# Side-chain swaps in a minibinder against an antibiotic biosynthesis monooxygenase

The target was an antibiotic biosynthesis monooxygenase from Alphaproteobacteria, or possibly one domain of it. The site comprised an exposed β-strand, the loop leading into it and an adjacent helix.

Target sequence: MMTTLRLQTSAILLAGSIFNGGGAMAQEGPGQGYARIANGAYSVVAEVRAKPGKEAELRAITLPLIELVRGDPANLVYFLQENRETPGHFIFYEIFANEADFEAHNAMPYVQEWFAKLPDLAEGGVKVMRMQVLAPAGN

Starting binder, 83 residues: MSKREKVERELRKRGLELRVEFIEFEDGVYAQFIIIDPDANWEYTLTEPVGYNDEDFDNAVRKAYKEFLEFEELEDYYEEEEE

Co-folded model of the target and the binder:
Amino acid sequence: MMTTLRLQTSAILLAGSIFNGGGAMAQEGPGQGYARIANGAYSVVAEVRAKPGKEAELRAITLPLIELVRGDPANLVYFLQENRETPGHFIFYEIFANEADFEAHNAMPYVQEWFAKLPDLAEGGVKVMRMQVLAPAGN
Amino acid sequence: MSKREKVERELRKRGLELRVEFIEFEDGVYAQFIIIDPDANWEYTLTEPVGYNDEDFDNAVRKAYKEFLEFEELEDYYEEEEE
Repeated sequence: MMTTLRLQTSAILLAGSIFNGGGAMAQEGPGQGYARIANGAYSVVAEVRAKPGKEAELRAITLPLIELVRGDPANLVYFLQENRETPGHFIFYEIFANEADFEAHNAMPYVQEWFAKLPDLAEGGVKVMRMQVLAPAGN
Repeated sequence: MSKREKVERELRKRGLELRVEFIEFEDGVYAQFIIIDPDANWEYTLTEPVGYNDEDFDNAVRKAYKEFLEFEELEDYYEEEEE
């Protein structure tokens, strides 16, 4: 698999490492997008629970969000997770560069459509915890 | 006092705030009732159909508040059992 070089307009200062002794420029490849997420990036943990008997239906309407959100260039991380012991209990783990990007995502029609389906499918509402990413100095 | 104002007052007694956002879909209007703890960095969003009149909104805000209270009661129950 060939890695495509991406052009950048600003200099990136890299701290040296004890491996190989390098102060090399950051490289792009599998997994490196996570390493480039800045300290203080806006993250949320969101939780929703299906009504009893609605687990499969809630899952079915929620799964399509994965590709739609990951297709948004403002989204840096999007994981939909289901509790291994509790079908229908979902946790979203999401990262955006800032709060405004998250709010814009939350306002997208396909997200609002998902929320509108919840009265019949979810027990209660969606709980959101607002977080910030902690990253090593120099990232 | 409207139903919204009564719910807002009860939430404030608990240190919480209510925000309401409306969304319009092809099948109707919905309200998002967002219950916020301004000190603890969480919010709880309940989305309910509200139709096109004040009675539907009043019913929706009461339903959202009842569902929030039920959610809160369930969390308290689990915390007690873990001790």

All structures and effects here came from prediction rather than measurement, and may not reflect real binding.

The binder's third strand paired with the target's strand at Val126, Val128 and Arg130, while nearby side chains met the target helix around Gln112, Phe115 and Ala116. Below, residues numbered above 100 are the target's, and the rest are the binder's unless stated. Each candidate was compared with the parent sequence, the best design up to that point.

## Glu43 to Phe, Thr47 to Val

With phenylalanine in place of Glu43 and valine in place of Thr47, the target was predicted to be bound about as well as by the parent sequence, which was kept. Both swaps lay on the pairing strand. Phe43 retained the backbone hydrogen bond to Val128 and traded the Arg130 salt bridge for packing against Phe102, Val128 and Arg130, while Val47 added Ala116 to its Phe115 contact. Nonpolar contact may have offset the lost charge pair.

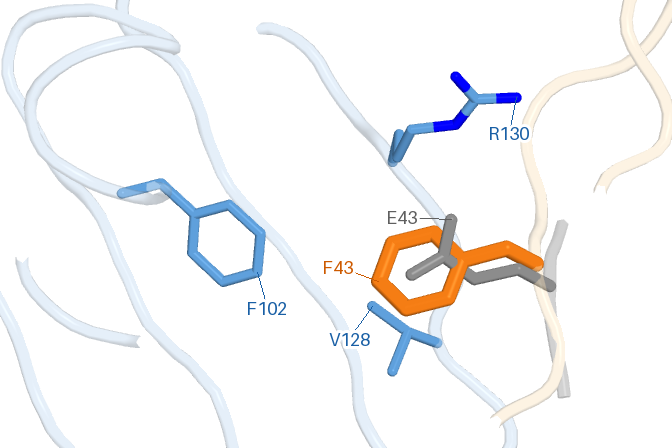
Phenylalanine in place of Glu43 near Phe102, Val128 and Arg130, with the old side chain gray, the new one orange and target residues blue. Here and below, any dashes link polar atoms that lie close in one sampled model; the description keeps to bonds found in a majority of the models.

## Glu43 to Lys, Tyr44 to Met

The model estimated that lysine in place of Glu43, with methionine in place of Tyr44, greatly diminished binding. The complex could not be placed reliably. Lysine would bring a positive charge toward Arg130, and methionine cannot make tyrosine's hydrogen bond to the Gly125 backbone, so either could have been responsible.

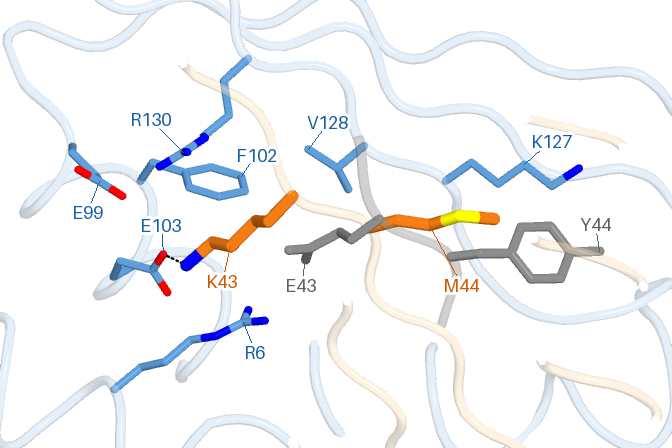
Lysine and methionine in place of Glu43 and Tyr44, with target Arg6, Glu99, Phe102, Glu103, Lys127, Val128 and Arg130.

## Thr47 to Trp, Phe71 to Tyr

If tryptophan were put in place of Thr47 and tyrosine in place of Phe71, binding would probably be compromised. Thr47 had rested on Phe115, and Phe71, in the binder's second helix, on Lys127. With no dependable model of the complex, the cause remained open.

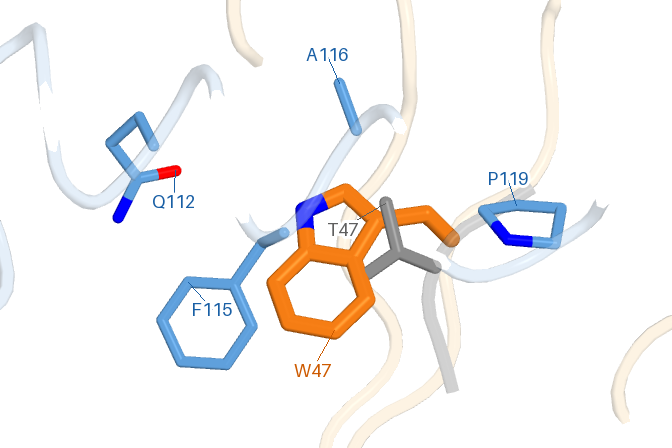
Tryptophan in place of Thr47, with Gln112, Phe115, Ala116 and Pro119.

## Tyr30 to Arg, Asn41 to Ser

Arginine in place of Tyr30, with serine in place of Asn41, was predicted to reduce affinity. Tyr30, on the second strand, had covered Ala116, and Asn41 had paired with Arg130 through its backbone. A charged group may suit alanine's methyl poorly, but the docking was too uncertain to tell.

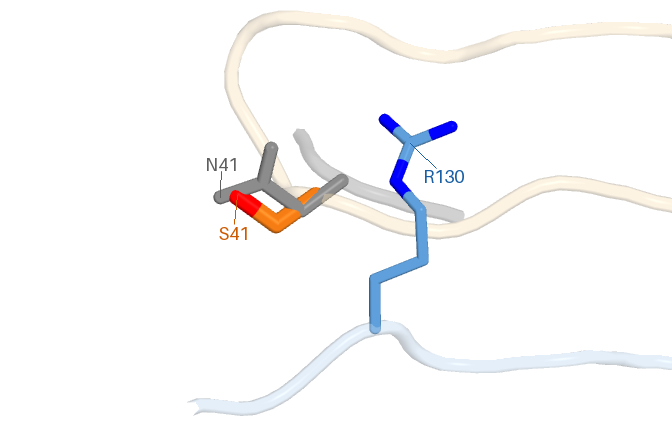
Serine in place of Asn41, beside Arg130.

## Gln32 to Ser, Glu43 to Lys

The candidate with serine in place of Gln32 and lysine in place of Glu43 showed reduced predicted binding. No clear arrangement emerged. Gln32 had only grazed Phe115, so the charge reversal opposite Arg130 seemed the likelier cause.

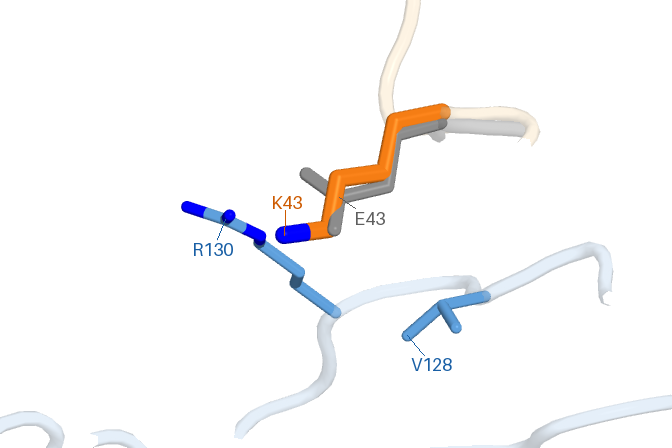
Lysine in place of Glu43, with Val128 and Arg130.

## Thr47 to Met

With methionine in place of Thr47, predicted binding roughly matched that of the parent sequence, which was retained. The longer side chain kept Phe115 and reached Ala116, but this extra nonpolar contact brought no evident benefit.

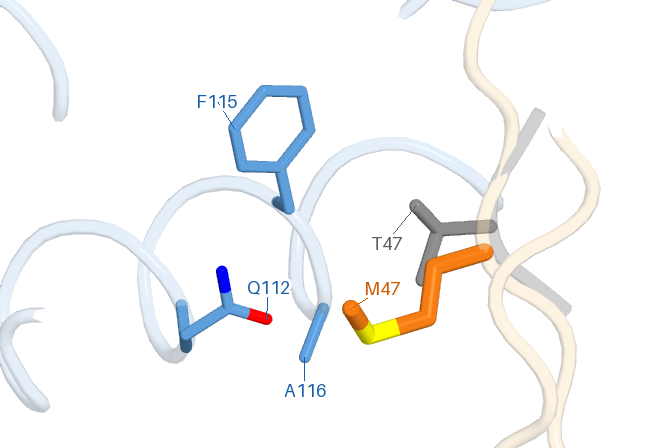
Methionine in place of Thr47, with Gln112, Phe115 and Ala116.

## Tyr30 to Phe, Glu43 to Lys

The model estimated that phenylalanine in place of Tyr30, with lysine in place of Glu43, sharply weakened binding. The binder's position was unresolved. Every candidate carrying Lys43 had now lost ground, suggesting repulsion from Arg130, although lysine was never tested alone.

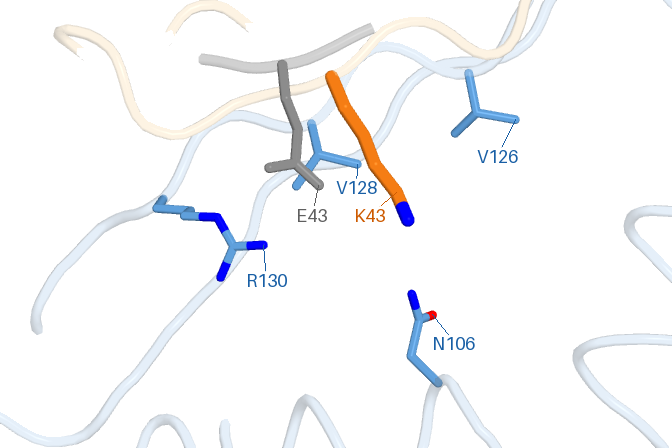
Lysine in place of Glu43, laid onto the earlier design's pose, with Asn106, Val126, Val128 and Arg130.

## Tyr30 to Glu

Glutamate in place of Tyr30 would probably impair binding. It still touched Ala116, and Gln32 even gained a hydrogen bond to Gln112. I would infer that a carboxylate made a poorer cover for this nonpolar spot than the tyrosine ring.

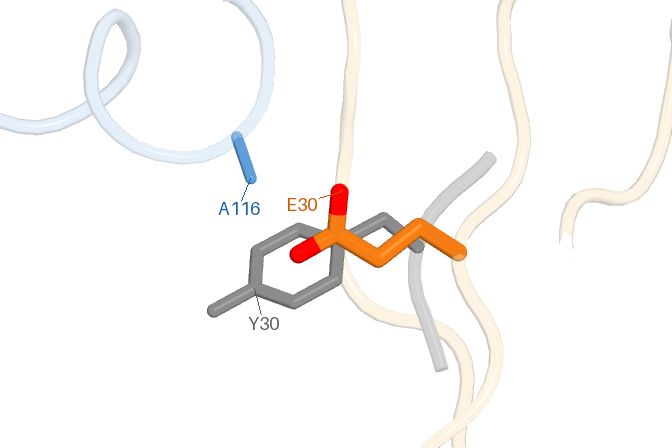
Glutamate in place of Tyr30, beside Ala116.

## Glu43 to Asp, Thr45 to Ile

Aspartate in place of Glu43, with isoleucine in place of Thr45, was predicted to enhance affinity, and this candidate became the parent sequence. The binder shifted, and Tyr44 lost touch with Gly124. Asp43 kept the Arg130 salt bridge and Val128 backbone bond, while Ile45 kept the Phe115 packing and Val126 backbone bond. Isoleucine is β-branched like threonine but wholly nonpolar, plausibly a better match for an aromatic ring, though this pair could not apportion the gain.

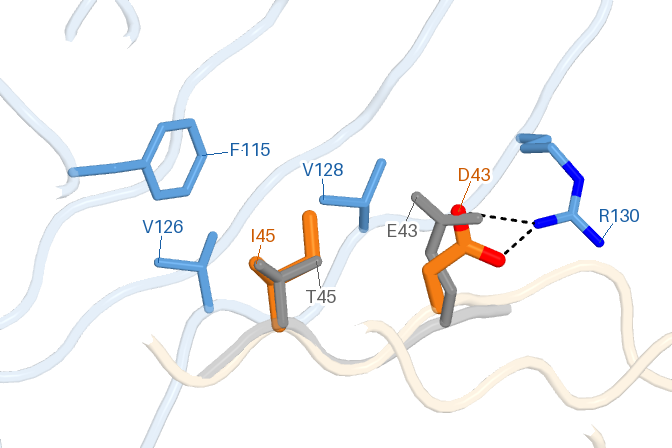
Aspartate and isoleucine in place of Glu43 and Thr45, with Phe115, Val126, Val128 and Arg130.

## Arg19 to Tyr, Phe22 to Asp

The candidate with tyrosine in place of Arg19 and aspartate in place of Phe22 showed greatly reduced predicted binding. It found no convincing placement. Neither first-strand residue had steadily contacted the target in the parent sequence, so the damage may have been to the binder's own fold.

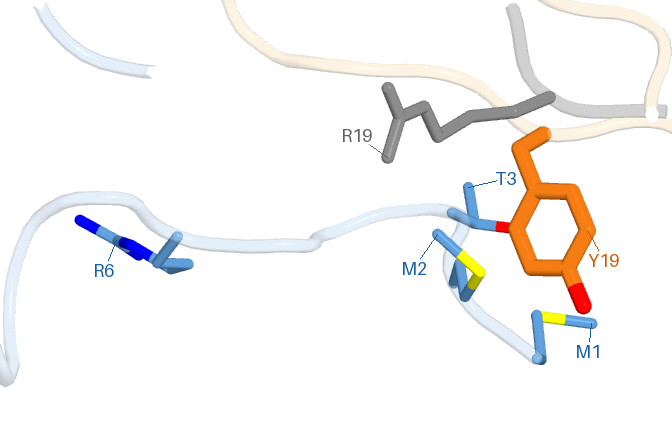
Tyrosine in place of Arg19, with target Met1, Met2, Thr3 and Arg6.

## Phe22 to Glu, Thr47 to Val

With glutamate in place of Phe22 and valine in place of Thr47, the target was expected to be bound less well. Val47 still met Phe115, and position 22 stayed clear of the target. Since valine had appeared in a neutral candidate earlier, suspicion fell on losing Phe22, perhaps an internal support.

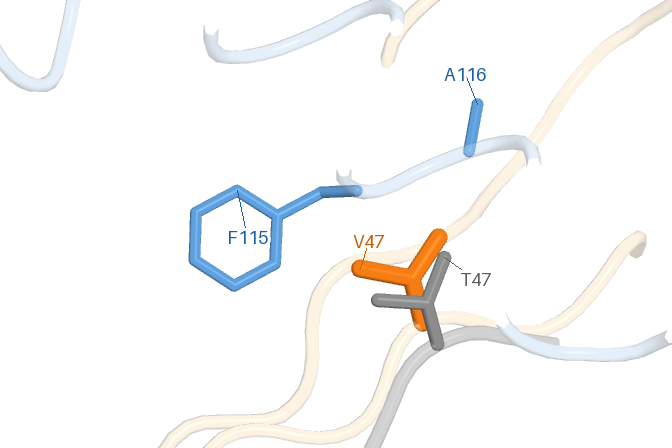
Valine in place of Thr47, with Phe115 and Ala116.

## Asp43 to Glu

The model estimated that glutamate in place of Asp43 diminished binding. This reversal left Ile45 intact, showing that aspartate itself mattered in that setting. Both acids bridged to Arg130, but with glutamate, Asn41 lost its backbone pairing with that residue, despite new contacts elsewhere. The shorter acid may have let the strands align better.

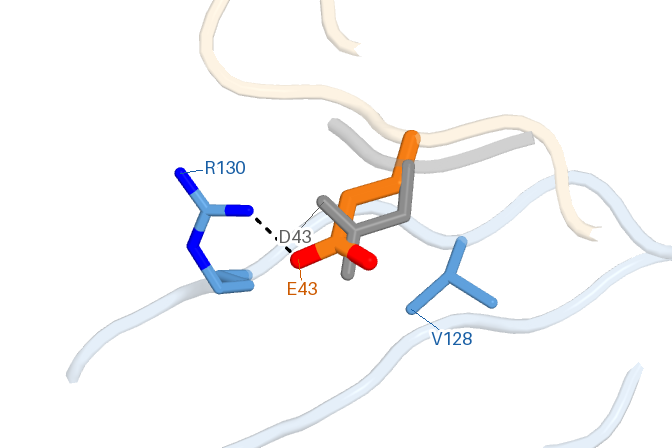
Glutamate in place of Asp43, with Val128 and Arg130.

## Phe25 to Leu

Leucine in place of Phe25 would probably improve binding, and it was carried forward. On the first strand, phenylalanine had lain against Glu113, Ala116 and Lys117. Leucine sat against Gln112 and Glu113 instead, and Tyr44 gained packing on Val126. The smaller side chain may have seated the sheet more comfortably against the helix.

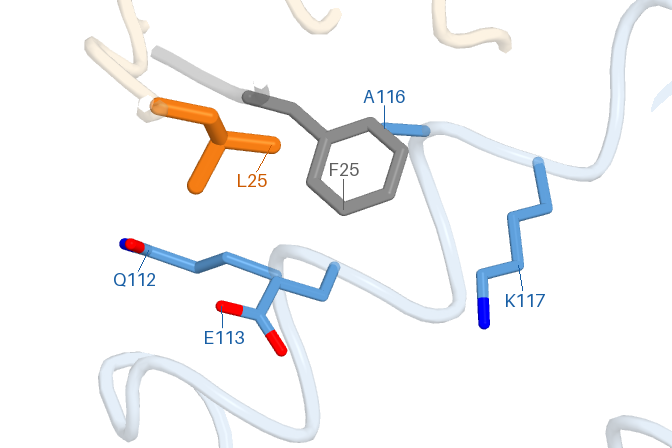
Leucine in place of Phe25, with Gln112, Glu113, Ala116 and Lys117.

## Asn41 to Gln, Thr47 to Tyr

Glutamine in place of Asn41, with tyrosine in place of Thr47, was predicted to be about neutral for affinity, so the parent sequence stood. Gln41 kept the backbone pairing with Arg130 but lost asparagine's side-chain bond to it. Tyr47 spread across Gln112, Phe115 and Ala116, while Tyr44 lost packing on Val126 and Lys127. Gains and losses apparently balanced.

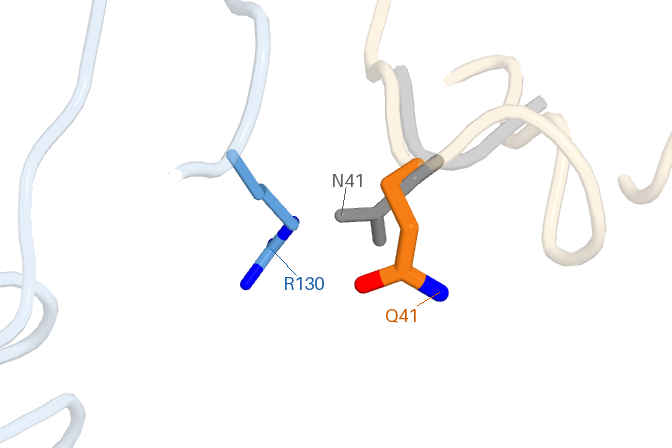
Glutamine in place of Asn41, beside Arg130.

## Tyr30 to Ile, Asp43 to Met

The candidate with isoleucine in place of Tyr30 and methionine in place of Asp43 showed weaker predicted binding. Ile30 still touched Ala116. Met43 gave up the salt bridge and packed against Phe102, Val128 and Arg130. Phenylalanine had made that trade without a net loss, but against glutamate; aspartate may have been harder to replace, or Tyr30 may have been missed.

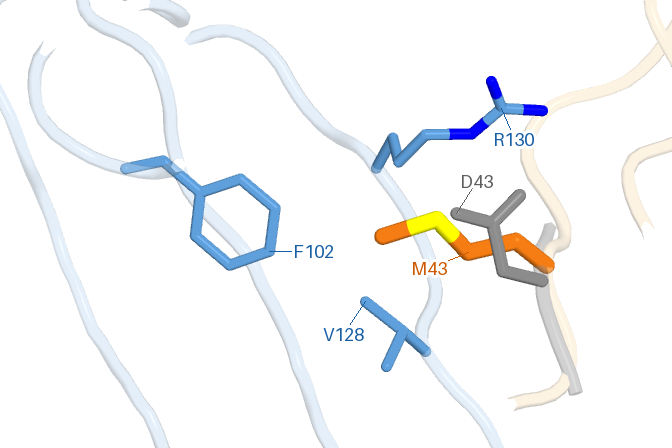
Methionine in place of Asp43, with Phe102, Val128 and Arg130.

## Phe22 to Asn, Asn41 to Asp

With asparagine in place of Phe22 and aspartate in place of Asn41, the target was predicted to be bound far less well. No trustworthy complex resulted. Asn41 had bonded to the Arg130 backbone, and aspartate lacks its amide donor. Every polar replacement of Phe22 had also accompanied a loss, so either swap could have contributed.

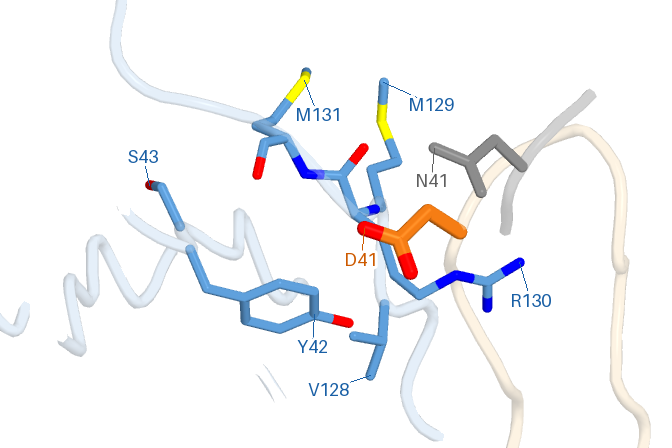
Aspartate in place of Asn41, laid onto the earlier design's pose, with target Tyr42, Ser43, Val128, Met129, Arg130 and Met131.

## Asp27 to Ser, Asn41 to Gly

The model estimated that serine in place of Asp27, with glycine in place of Asn41, boosted binding, giving a new parent sequence. Ser27, in a loop previously clear of the target, just brushed Ala116. Gly41 preserved the backbone pairing with Arg130, the backbones of Asp37 and Trp42 gained hydrogen bonds to that arginine, and Gln32 bonded to Gln112. Glycine may have made room around Arg130, but neither swap was tested separately.

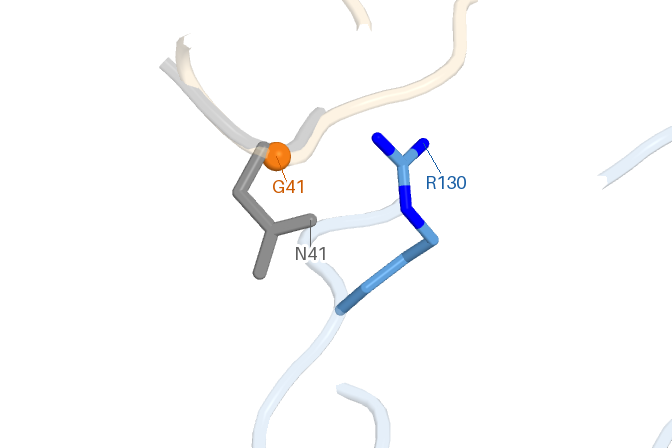
Glycine in place of Asn41, beside Arg130.

## Trp42 to Glu, Thr47 to Met

Glutamate in place of Trp42, with methionine in place of Thr47, would probably compromise binding. Glu42 still touched Lys127 and Met129 and formed a salt bridge with the lysine, but the backbone bond to Arg130 disappeared, as did the Gln32 bond to Gln112. Met47 again reached Ala116. As methionine alone had been neutral earlier, the loss of tryptophan's broad surface was the likelier cause.

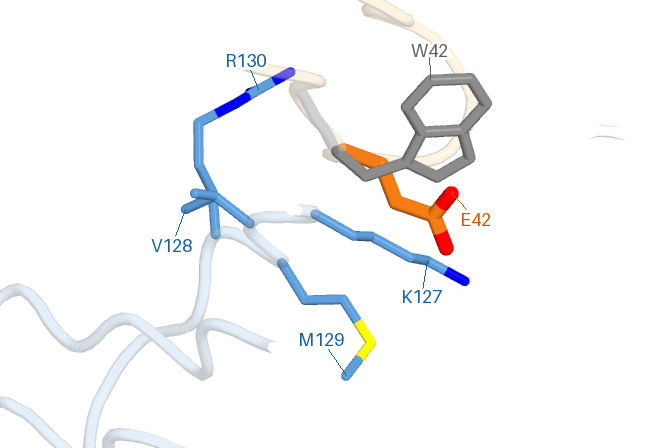
Glutamate in place of Trp42, with Lys127, Val128, Met129 and Arg130.

## Tyr44 to Phe

Phenylalanine in place of Tyr44 was predicted to reduce affinity. The ring stayed against Gly125 and Lys127 but lost the hydrogen bond to the Gly125 backbone and the Val126 contact. The hydroxyl probably anchored it at this loop.

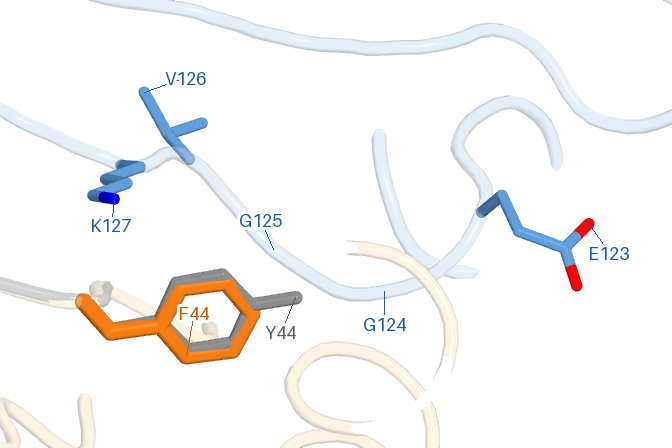
Phenylalanine in place of Tyr44, with Glu123, Gly124, Gly125, Val126 and Lys127.

## The best design and what the target wants

The best design carried Leu25, Ser27, Gly41, Asp43 and Ile45. It was predicted to bind far better than the starting binder, with a confidently modelled interface.

Its sequence: MSKREKVERELRKRGLELRVEFIELESGVYAQFIIIDPDAGWDYILTEPVGYNDEDFDNAVRKAYKEFLEFEELEDYYEEEEE

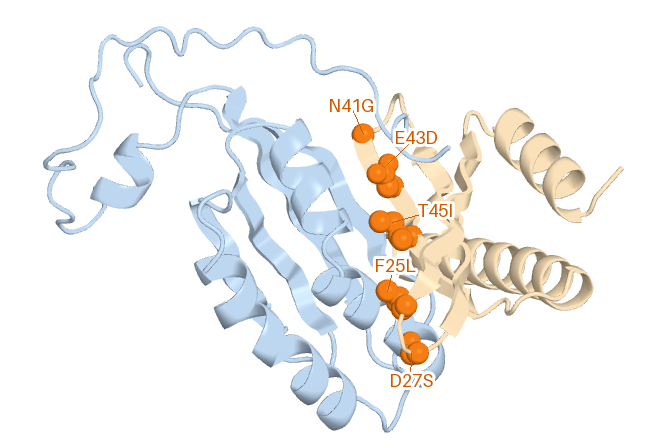
The whole final complex, with the target pale blue, the binder pale orange and side chains that differ from the start as orange spheres.

The predictions favored a binder that extended the target's sheet, with positions 41, 43 and 45 pairing through their backbones with Arg130, Val128 and Val126. Along that strand, they preferred a short acid at 43 facing Arg130, tryptophan at 42 over Lys127 and Met129, and tyrosine at 44 bonding to Gly125. Nonpolar Ile45 on Phe115 and Gly41 with Ser27 belonged to improving pairs, without individual proof. Against the helix, they favored leucine over phenylalanine at 25 and retaining Tyr30 on Ala116.

The predictions argued against lysine at 43, glutamate at 30, removing the Tyr44 hydroxyl and, from paired swaps only, polar replacements for Phe22. Larger side chains at 47 gave no predicted gain, even when they touched more of the target.